User: The target is a TlpA family protein disulfide reductase from a Gemmatimonadota bacterium.

Target sequence: MKLRHAAVALGLTALLACKAPAARTGIGAAAPELSGTTLTGDTVALSSFRGEPVLLNLWATWCAPCRRETPYLQTLHERYGREGLRVVGVTVDTRGSASDVRAFIDEFGVTYTILHDPDMVSMDRLSVLGLPATFLVDRDGVIRHVVTGPLVEGDRAFDAALRAVLE

Starting binder: GNFREGMENFKKLFEKYRSNPEYSDETIDAGINSLIENKRFRKEDGLLTPERREIFLELYEDLLEKFPPAKEKLEEAIEELR

Here is the predicted structure of the unmutated complex.
């Protein structure tokens, strides 16, 4: 029976190693349970936006490419908010960083929802190891598009996915 | 401060992924590429302080030890910082 443990491990590894393993949170998967706190201390769950398309953006104040993309995120919020888009920025800055987060918001004129996630639960559950990362989540809570790295204006795949979740 | 603590949290997350066979080498590689790109943008913006540079070097050297398949890209990133 010792050979069965090796065979089971090899079989499981082969199934998971098809170069598109299911361990990665990807397109077509339900968005995981996530929550964070607003700047005023309220706890908000991602599931509270069910019924609305969500642009979920993971970021931090110390992340240079996050800073570069922020004006575009604000533009998307202003442009598509009337069409029902909910832009949600989840910062992984530490618990003691409220003033840094406020300074960032003031610097870039951010008016979309900002949630604190100081324990990086969102990165863990979304299988994200780098910042920024953006997830388009449809009205049913299903991930329809993922961008790893900064969101760039004129990305046609992103634009198409954004229009699709808005329908 | 806040930056150093954030980088320590990244190290913990990478360790979790290294120890869990359900997570792919592609996910780890994408994370390392993102951290390298983070440094590049910071240089262009003039925001790479001496403290932050030291903290990135510490992170990259730790990852170099723990993730041998990323050796070449991490050595290159370390050289660019020095």
């Amino acid at each position: 029976m010792k050979l069965r443990h090796a065979a089971v491990a090899l079989g499981l590894t082969a199934l998971l190693a098809c170069k598109a393993p299911a361990a990665r949170t990807g397109i077509g998967a339900a968005a995981p349970e996530l929550s964070g706190t607003t700047l005023t201390g309220d706890t908000v769950a991602l599931s509270s936006f069910r019924g609305e398309p969500v642009l979920l953006n993971l970021w931090a104040t110390w992340c240079a490419p996050c800073r570069r993309e922020t004006p575009y995120l604000q533009t998307l919020h202003e442009r598509y908010g009337r069409e029902g888009l909910r832009v949600v920025g989840v910062t992984v800055d530490t618990r003691g960083s409220a003033s840094d987060v406020r300074a960032f918001i003031d610097e870039f004129g951010v008016t979309y929802t900002i949630l604190h996630d100081p324990d990086m639960v969102s990165m863990d559950r979304l299988s994200v190891l780098g910042l920024p990362a953006t997830f388009l989540v449809d009205r049913d809570g299903v991930i329809r598009h993922v961008v790893t790295g900064p969101l760039v204006e004129g990305d046609r795949a992103f634009d198409a996915a954004l229009r699709a979740v808005l329908e | 401060g806040n930056f150093r603590e954030g980088m320590e949290n990244f190290k913990k997350l990478f360790e979790k992924y290294r120890s869990n066979p359900e997570y792919s080498d592609e996910t780890i590689d994408a994370g390392i590429n993102s951290l390298i790109e983070n440094k590049r943008f910071r240089k262009e913006d003039g925001l790479l302080t001496p403290e932050r540079r030291e903290i990135f070097l510490e992170l990259y050297e730790d990852l170099l030890e723990k993730f041998p398949p990323a050796k070449e890209k991490l050595e290159e990133a370390i050289e660019e910082l020095r």

All structures and outcomes here are computed predictions, with no measurement behind them.

In the first trial, would N9Y with G31W be expected to mature the binder's affinity?

Reply: No, the pair erodes predicted affinity. The binder's Asn9, in helix 1, rests against target Met120, while its Gly31, in helix 2, grazes target Leu129 and Gly130. With both replaced, the binder cannot be placed confidently. The large rings may crowd the interface, though neither can be blamed alone. The starting design remains the incumbent, the best so far.

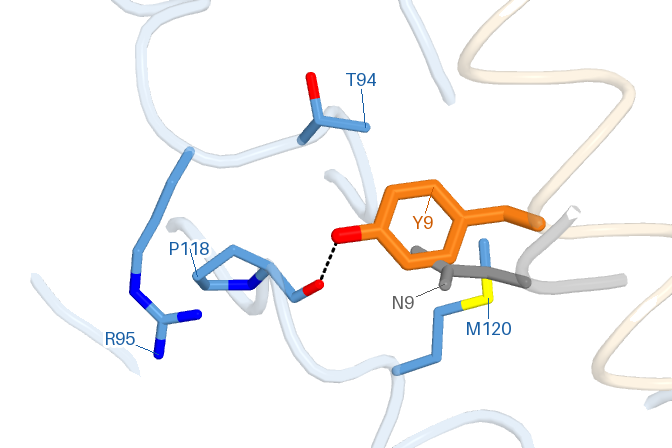
N9Y near target Thr94, Pro118 and Met120, with the old side chain gray, the new one orange and target residues blue. Only one of the repeated predictions is pictured each time, with dashes for its possible hydrogen bonds; the description keeps to bonds found in a majority of the models.

User: Does F10E enhance predicted binding?

Reply: No, predicted binding is about the same, so the substitution is dropped. Phe10, in binder helix 1, touches target Trp62, Met120, Met123, Leu129 and Leu131, whereas glutamate keeps only Trp62. The contacts don't explain why giving up so much hydrophobic packing costs so little.

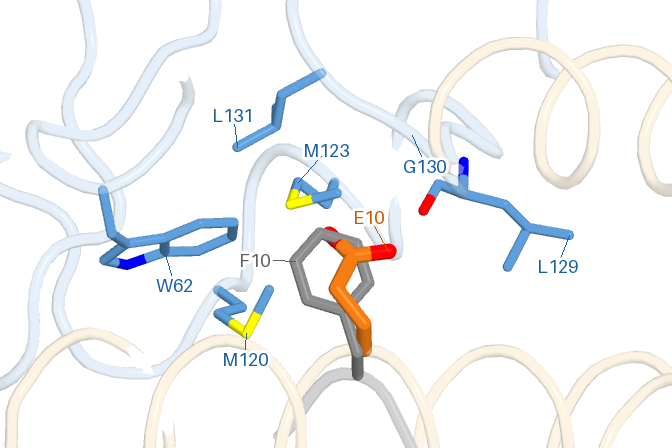
F10E among target Trp62, Met120, Met123, Leu129 and Leu131.

User: Tell me plainly whether L13V with R42K helps or harms.

Reply: It harms modelled binding, and neither is kept. The binder's Leu13, in helix 1, lies against target Met123 and Asp124. Its Arg42, in helix 2, hydrogen-bonds to the backbone of target Trp62 and touches Trp62 and Ala64. Both replacements are shorter and may not reach, but the variant has no reliable placement to confirm that.

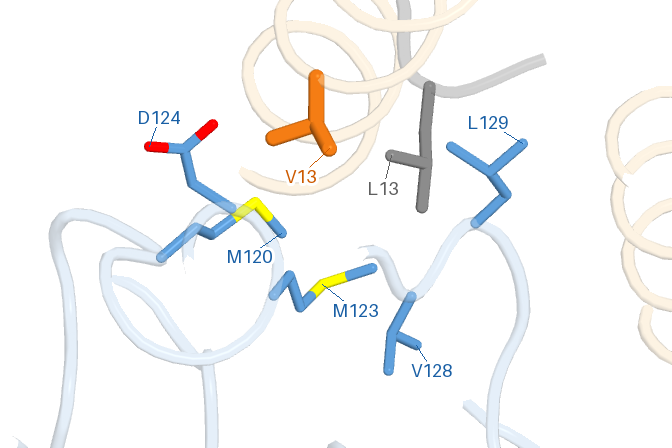
L13V near target Met123, Asp124 and Leu129.

User: Does S34N show enhanced affinity over the incumbent?

Reply: No, predicted affinity is diminished, so serine stays. Ser34, in binder helix 2, sits against target Gly130 and hydrogen-bonds to the backbone of Leu131. With asparagine, the binding arrangement becomes uncertain. A site so close to the target's main chain may suit only a small polar group.

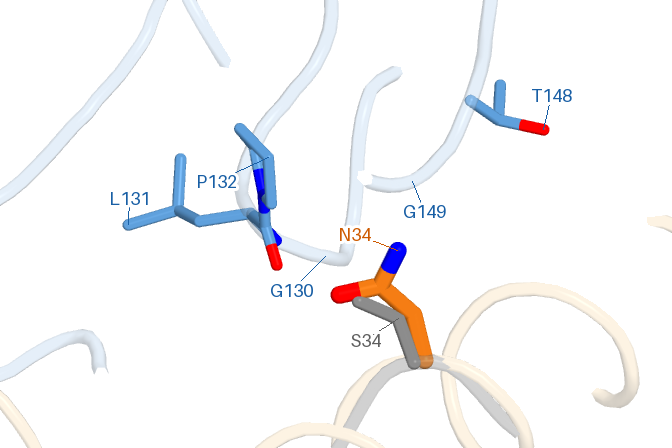
S34N, laid onto the earlier design's pose, near target Gly130, Leu131 and Pro132.

User: Is the R42Q version a better binder than the incumbent?

Reply: Yes, it is predicted to be far better, and it becomes the incumbent. Binder Gln42 keeps the hydrogen bond to target Trp62's backbone and the contact with Ala64, but no longer packs against Trp62. Elsewhere, binder Asn2 gains a hydrogen bond to target Thr61, while binder Phe10 loses target Trp62, Met123 and Leu131. A neutral amide plausibly supplies the backbone bond without bringing positive charge toward the target's Arg67 and Arg68.

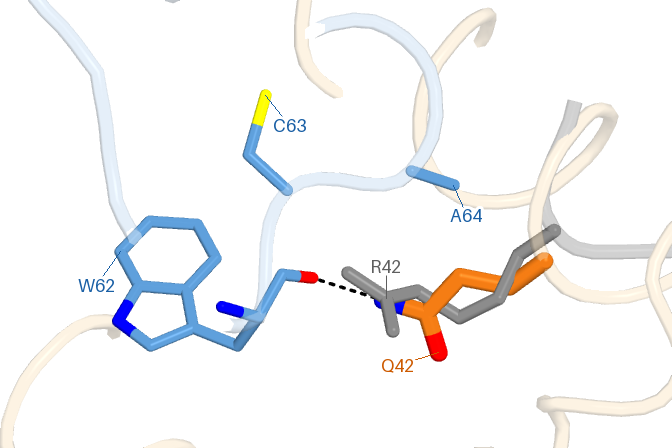
R42Q beside target Trp62, Cys63 and Ala64.

User: True or false: E44P strengthens binding.

Reply: False; computed binding gets weaker, and Glu44 stays. This residue in binder helix 2 forms a salt bridge with target Arg68, which proline only brushes. Binder Gln42 also loses target Ala64, although binder Phe10 regains some packing. The missing charge pair and proline's tendency to disrupt helices could both contribute.

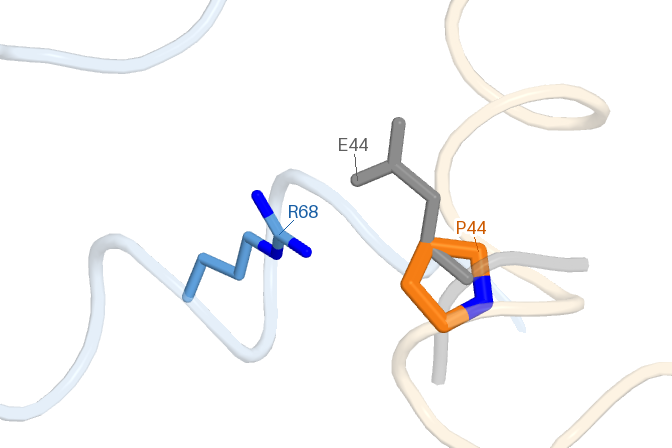
E44P beside target Arg68.

User: Would G31I count as an affinity-maturing substitution?

Reply: No, it sharply erodes predicted affinity and is discarded. Where glycine only grazes the target, isoleucine packs against target Leu129. However, the binder's Phe10 and Leu13 both lose that leucine, and its Tyr17 loses target Ser127. Bulk here seems to displace helix 1, which would also fit the trial containing G31W.

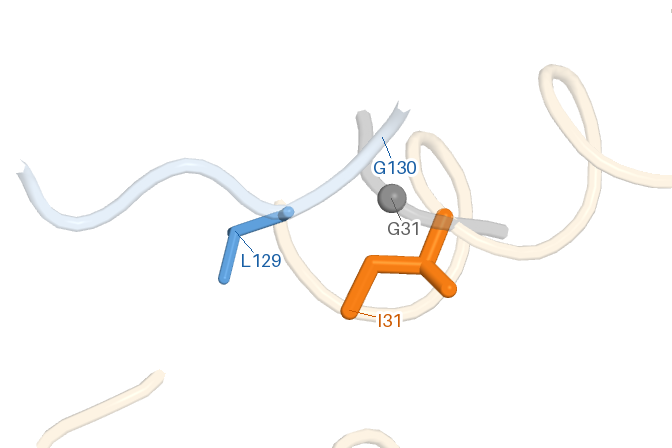
G31I beside target Leu129 and Gly130.

User: Does E5Q with N9S enhance binding?

Reply: No, modelled binding is essentially unaltered, and the incumbent stands. In binder helix 1, Gln5 touches and hydrogen-bonds to target Thr94 as glutamate does, and Ser9 takes over asparagine's contact with target Met120. These polar replacements appear to do the same jobs.

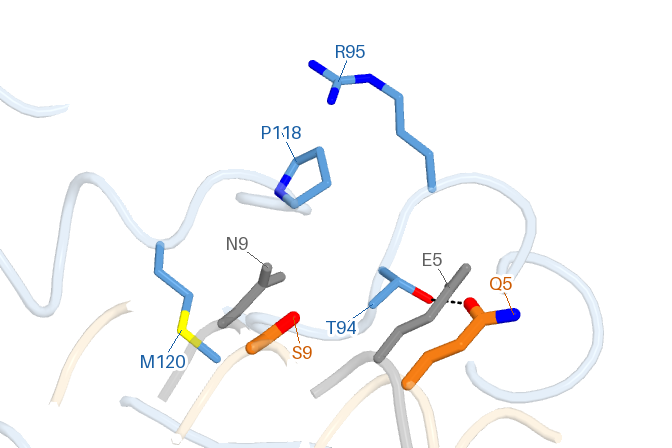
E5Q and N9S near target Thr94, Arg95, Pro118 and Met120.

User: Does F41E help or harm?

Reply: Neither, really, in the predictions, so it is not adopted. Phe41, in binder helix 2, covers target Ala64, Pro65 and Arg68. Glutamate keeps Pro65 and forms a salt bridge with Arg68, but binder Glu44 loses its own bridge to that arginine. One charge pair seems simply to replace another.

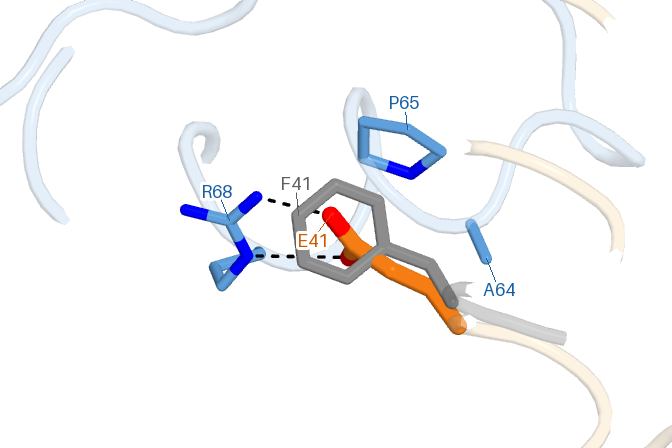
F41E beside target Ala64, Pro65 and Arg68.

User: Does E5F show enhanced affinity over the incumbent?

Reply: No, expected affinity is comparable, and binder Glu5 stays. Phenylalanine still lies against target Thr94 but gives up the hydrogen bond, suggesting that the bond is dispensable or that the ring makes up for it.

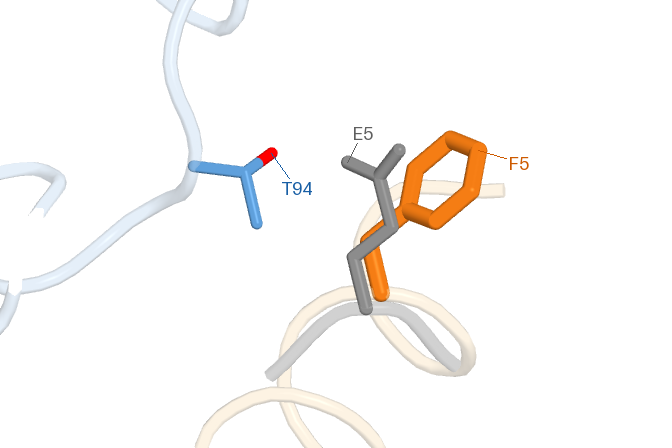
E5F beside target Thr94.

User: Is the N38D version the better binder?

Reply: Yes, it is predicted to bind better, and it joins R42Q in the incumbent. In binder helix 2, Asp38 keeps asparagine's hydrogen bond to the backbone of target Ala64 and its contact with Pro65, and adds Cys63. Binder Phe10 also picks up target Trp62, Met120 and Met123. Ala64 begins a target helix, where an exposed backbone NH may favor a negatively charged partner.

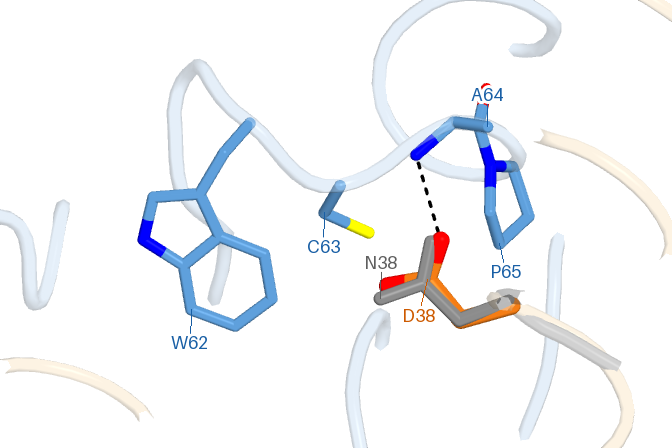
N38D beside target Cys63, Ala64 and Pro65.

User: True or false: F41Y strengthens binding.

Reply: False; predicted binding is essentially unchanged, so the binder keeps Phe41. Either ring covers target Ala64, Pro65 and Arg68, and the added hydroxyl finds no evident partner.

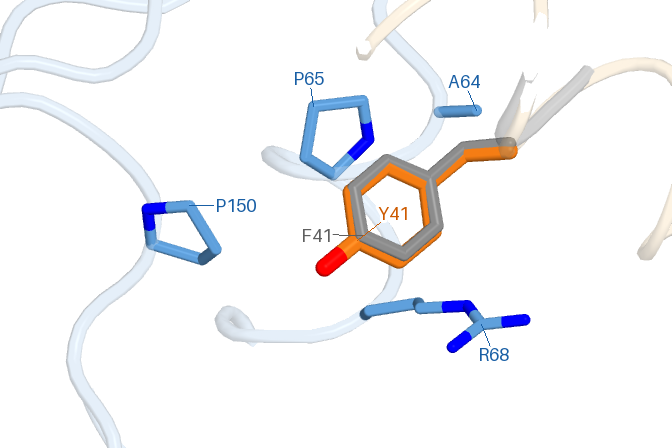
F41Y near target Ala64, Pro65, Arg68 and Pro150.

User: Would K16S with Q42T mature affinity?

Reply: No, computed affinity falls steeply, and both are dropped. In binder helix 1, Lys16 forms a salt bridge with target Asp124, whereas serine makes no lasting contact. Binder Thr42 loses the bond to target Trp62's backbone and scarcely reaches Ala64, and binder Asp38 loses target Cys63. Both new side chains look too short, but this trial cannot divide the cost between them.

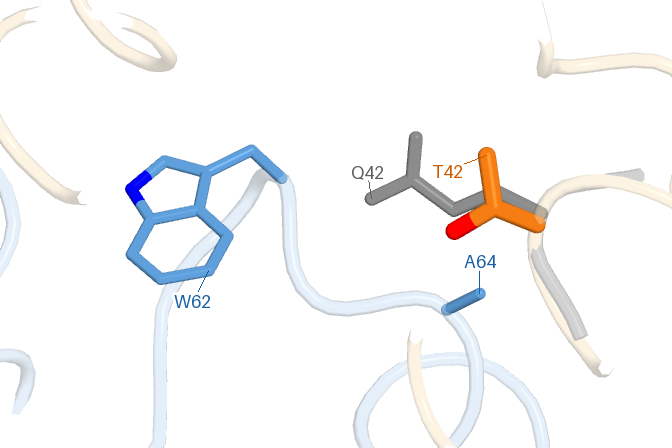
Q42T beside target Trp62 and Ala64.

User: Does F14L enhance binding?

Reply: No, it reduces predicted binding, so Phe14 stays. Both side chains reach target Leu129 from binder helix 1. With leucine, though, the binder's Leu13 and Lys16 stop packing against target Asp124, and its Asn2 against target Asp93, even as its Tyr17 gains a hydrogen bond to Asp124. The larger ring may help seat the whole helix.

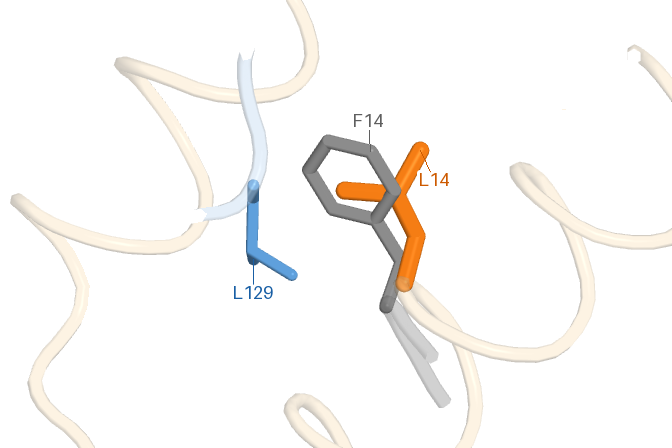
F14L beside target Leu129.

User: Plainly, does E5T with R52Q help or harm?

Reply: It harms modelled binding greatly, and the incumbent stands. Binder Thr5 touches target Thr94 without glutamate's hydrogen bond. Arg52, in binder helix 3, skims target Trp62, while glutamine has no stable contact. Binder Tyr17 also shifts its backbone bonding from target Asp124 to Met123 and Val128. Since E5F loses the Thr94 bond harmlessly, that loss is an unlikely explanation by itself, and the cause remains unclear.

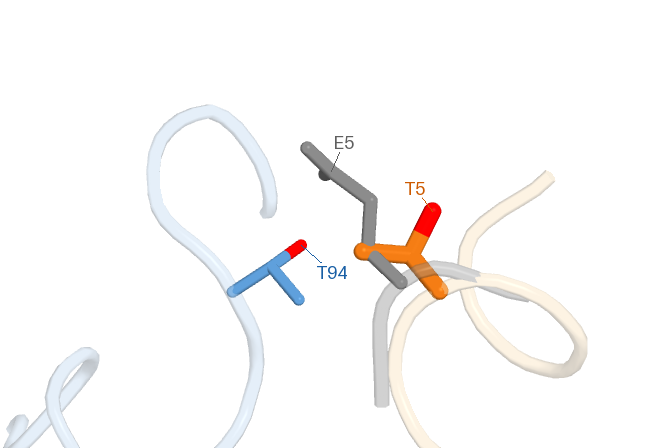
E5T beside target Thr94.

User: Does Q42V show enhanced affinity over the incumbent?

Reply: No, predicted affinity is greatly diminished, and binder Gln42 stays. Valine's side chain cannot hydrogen-bond to target Trp62's backbone and hardly meets Ala64. Binder Asn2 also loses its bonds to target Ser97 and the backbone of Thr94. As with the trial containing Q42T, this suggests that the position needs reach and a polar tip.

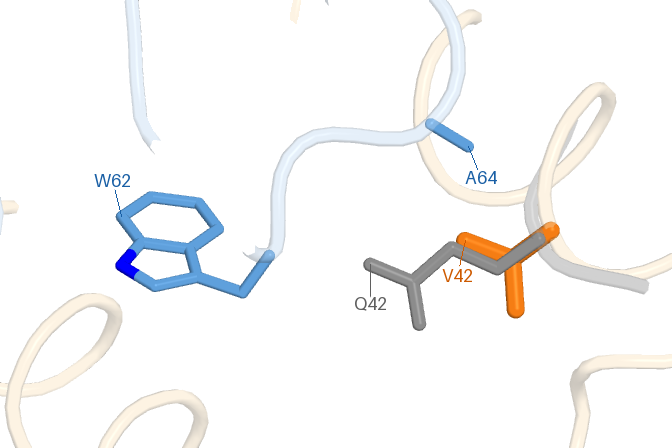
Q42V beside target Trp62 and Ala64.

User: Is the version with G6S and F41M a better binder than the incumbent?

Reply: Yes, it is the better binder by prediction, and both substitutions are kept. Gly6, in binder helix 1, only brushes target Thr94 and Met120, whereas serine touches and hydrogen-bonds to target Trp62. Binder Met41 retains target Pro65 and Arg68 but lets go of Ala64. The new bond is a plausible source of the gain, given how tolerant position 41 appears, but neither substitution is tested alone.

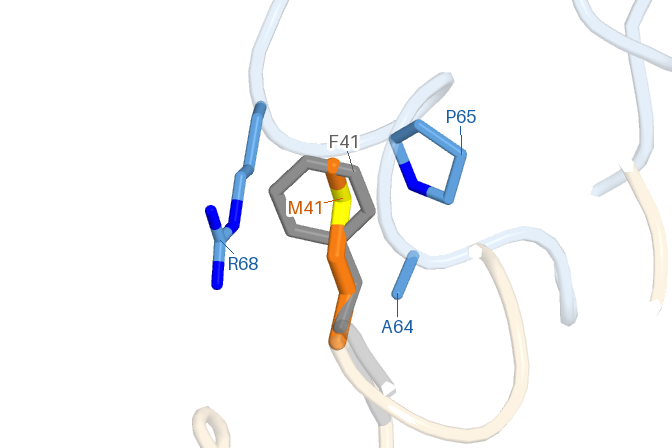
F41M beside target Ala64, Pro65 and Arg68.

User: Which design is best overall, and what does this target want?

Reply: The best carries G6S, N38D, F41M and R42Q. It is predicted to bind far better than the start, with a confidently modelled interface.

Final binder: GNFRESMENFKKLFEKYRSNPEYSDETIDAGINSLIEDKRMQKEDGLLTPERREIFLELYEDLLEKFPPAKEKLEEAIEELR

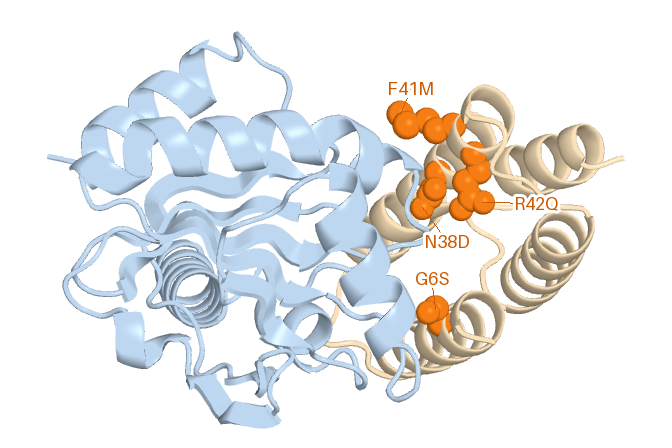
The whole final complex, with the target pale blue, the binder pale orange and side chains that differ from the start as orange spheres.

The predictions favor polar side chains matched to the target's backbone from Trp62 to Ala64. The clearest gains come from the binder's neutral, far-reaching Gln42 and its negatively charged Asp38. Its small Ser34 bonds to another stretch of target backbone, at Leu131, and its Ser6 may help by bonding to target Trp62.

Around these, the favored design covers target Leu129 with binder residues including Leu13, Phe14 and Tyr17, with the ring preferred over leucine at 14. Binder Lys16 pairs with target Asp124, and binder Glu44 and Asp45 with target Arg68. Binder Asn2 hydrogen-bonds around target Asp93 and Thr94, though no trial tests it directly. Binder position 41 accepts varied side chains, and positions 5, 9 and 10 tolerate some changes, so a contact alone does not show that a residue is essential.

The predictions argue against bulk at binder position 31, asparagine at 34, proline at 44, and arginine or short, branched side chains at 42.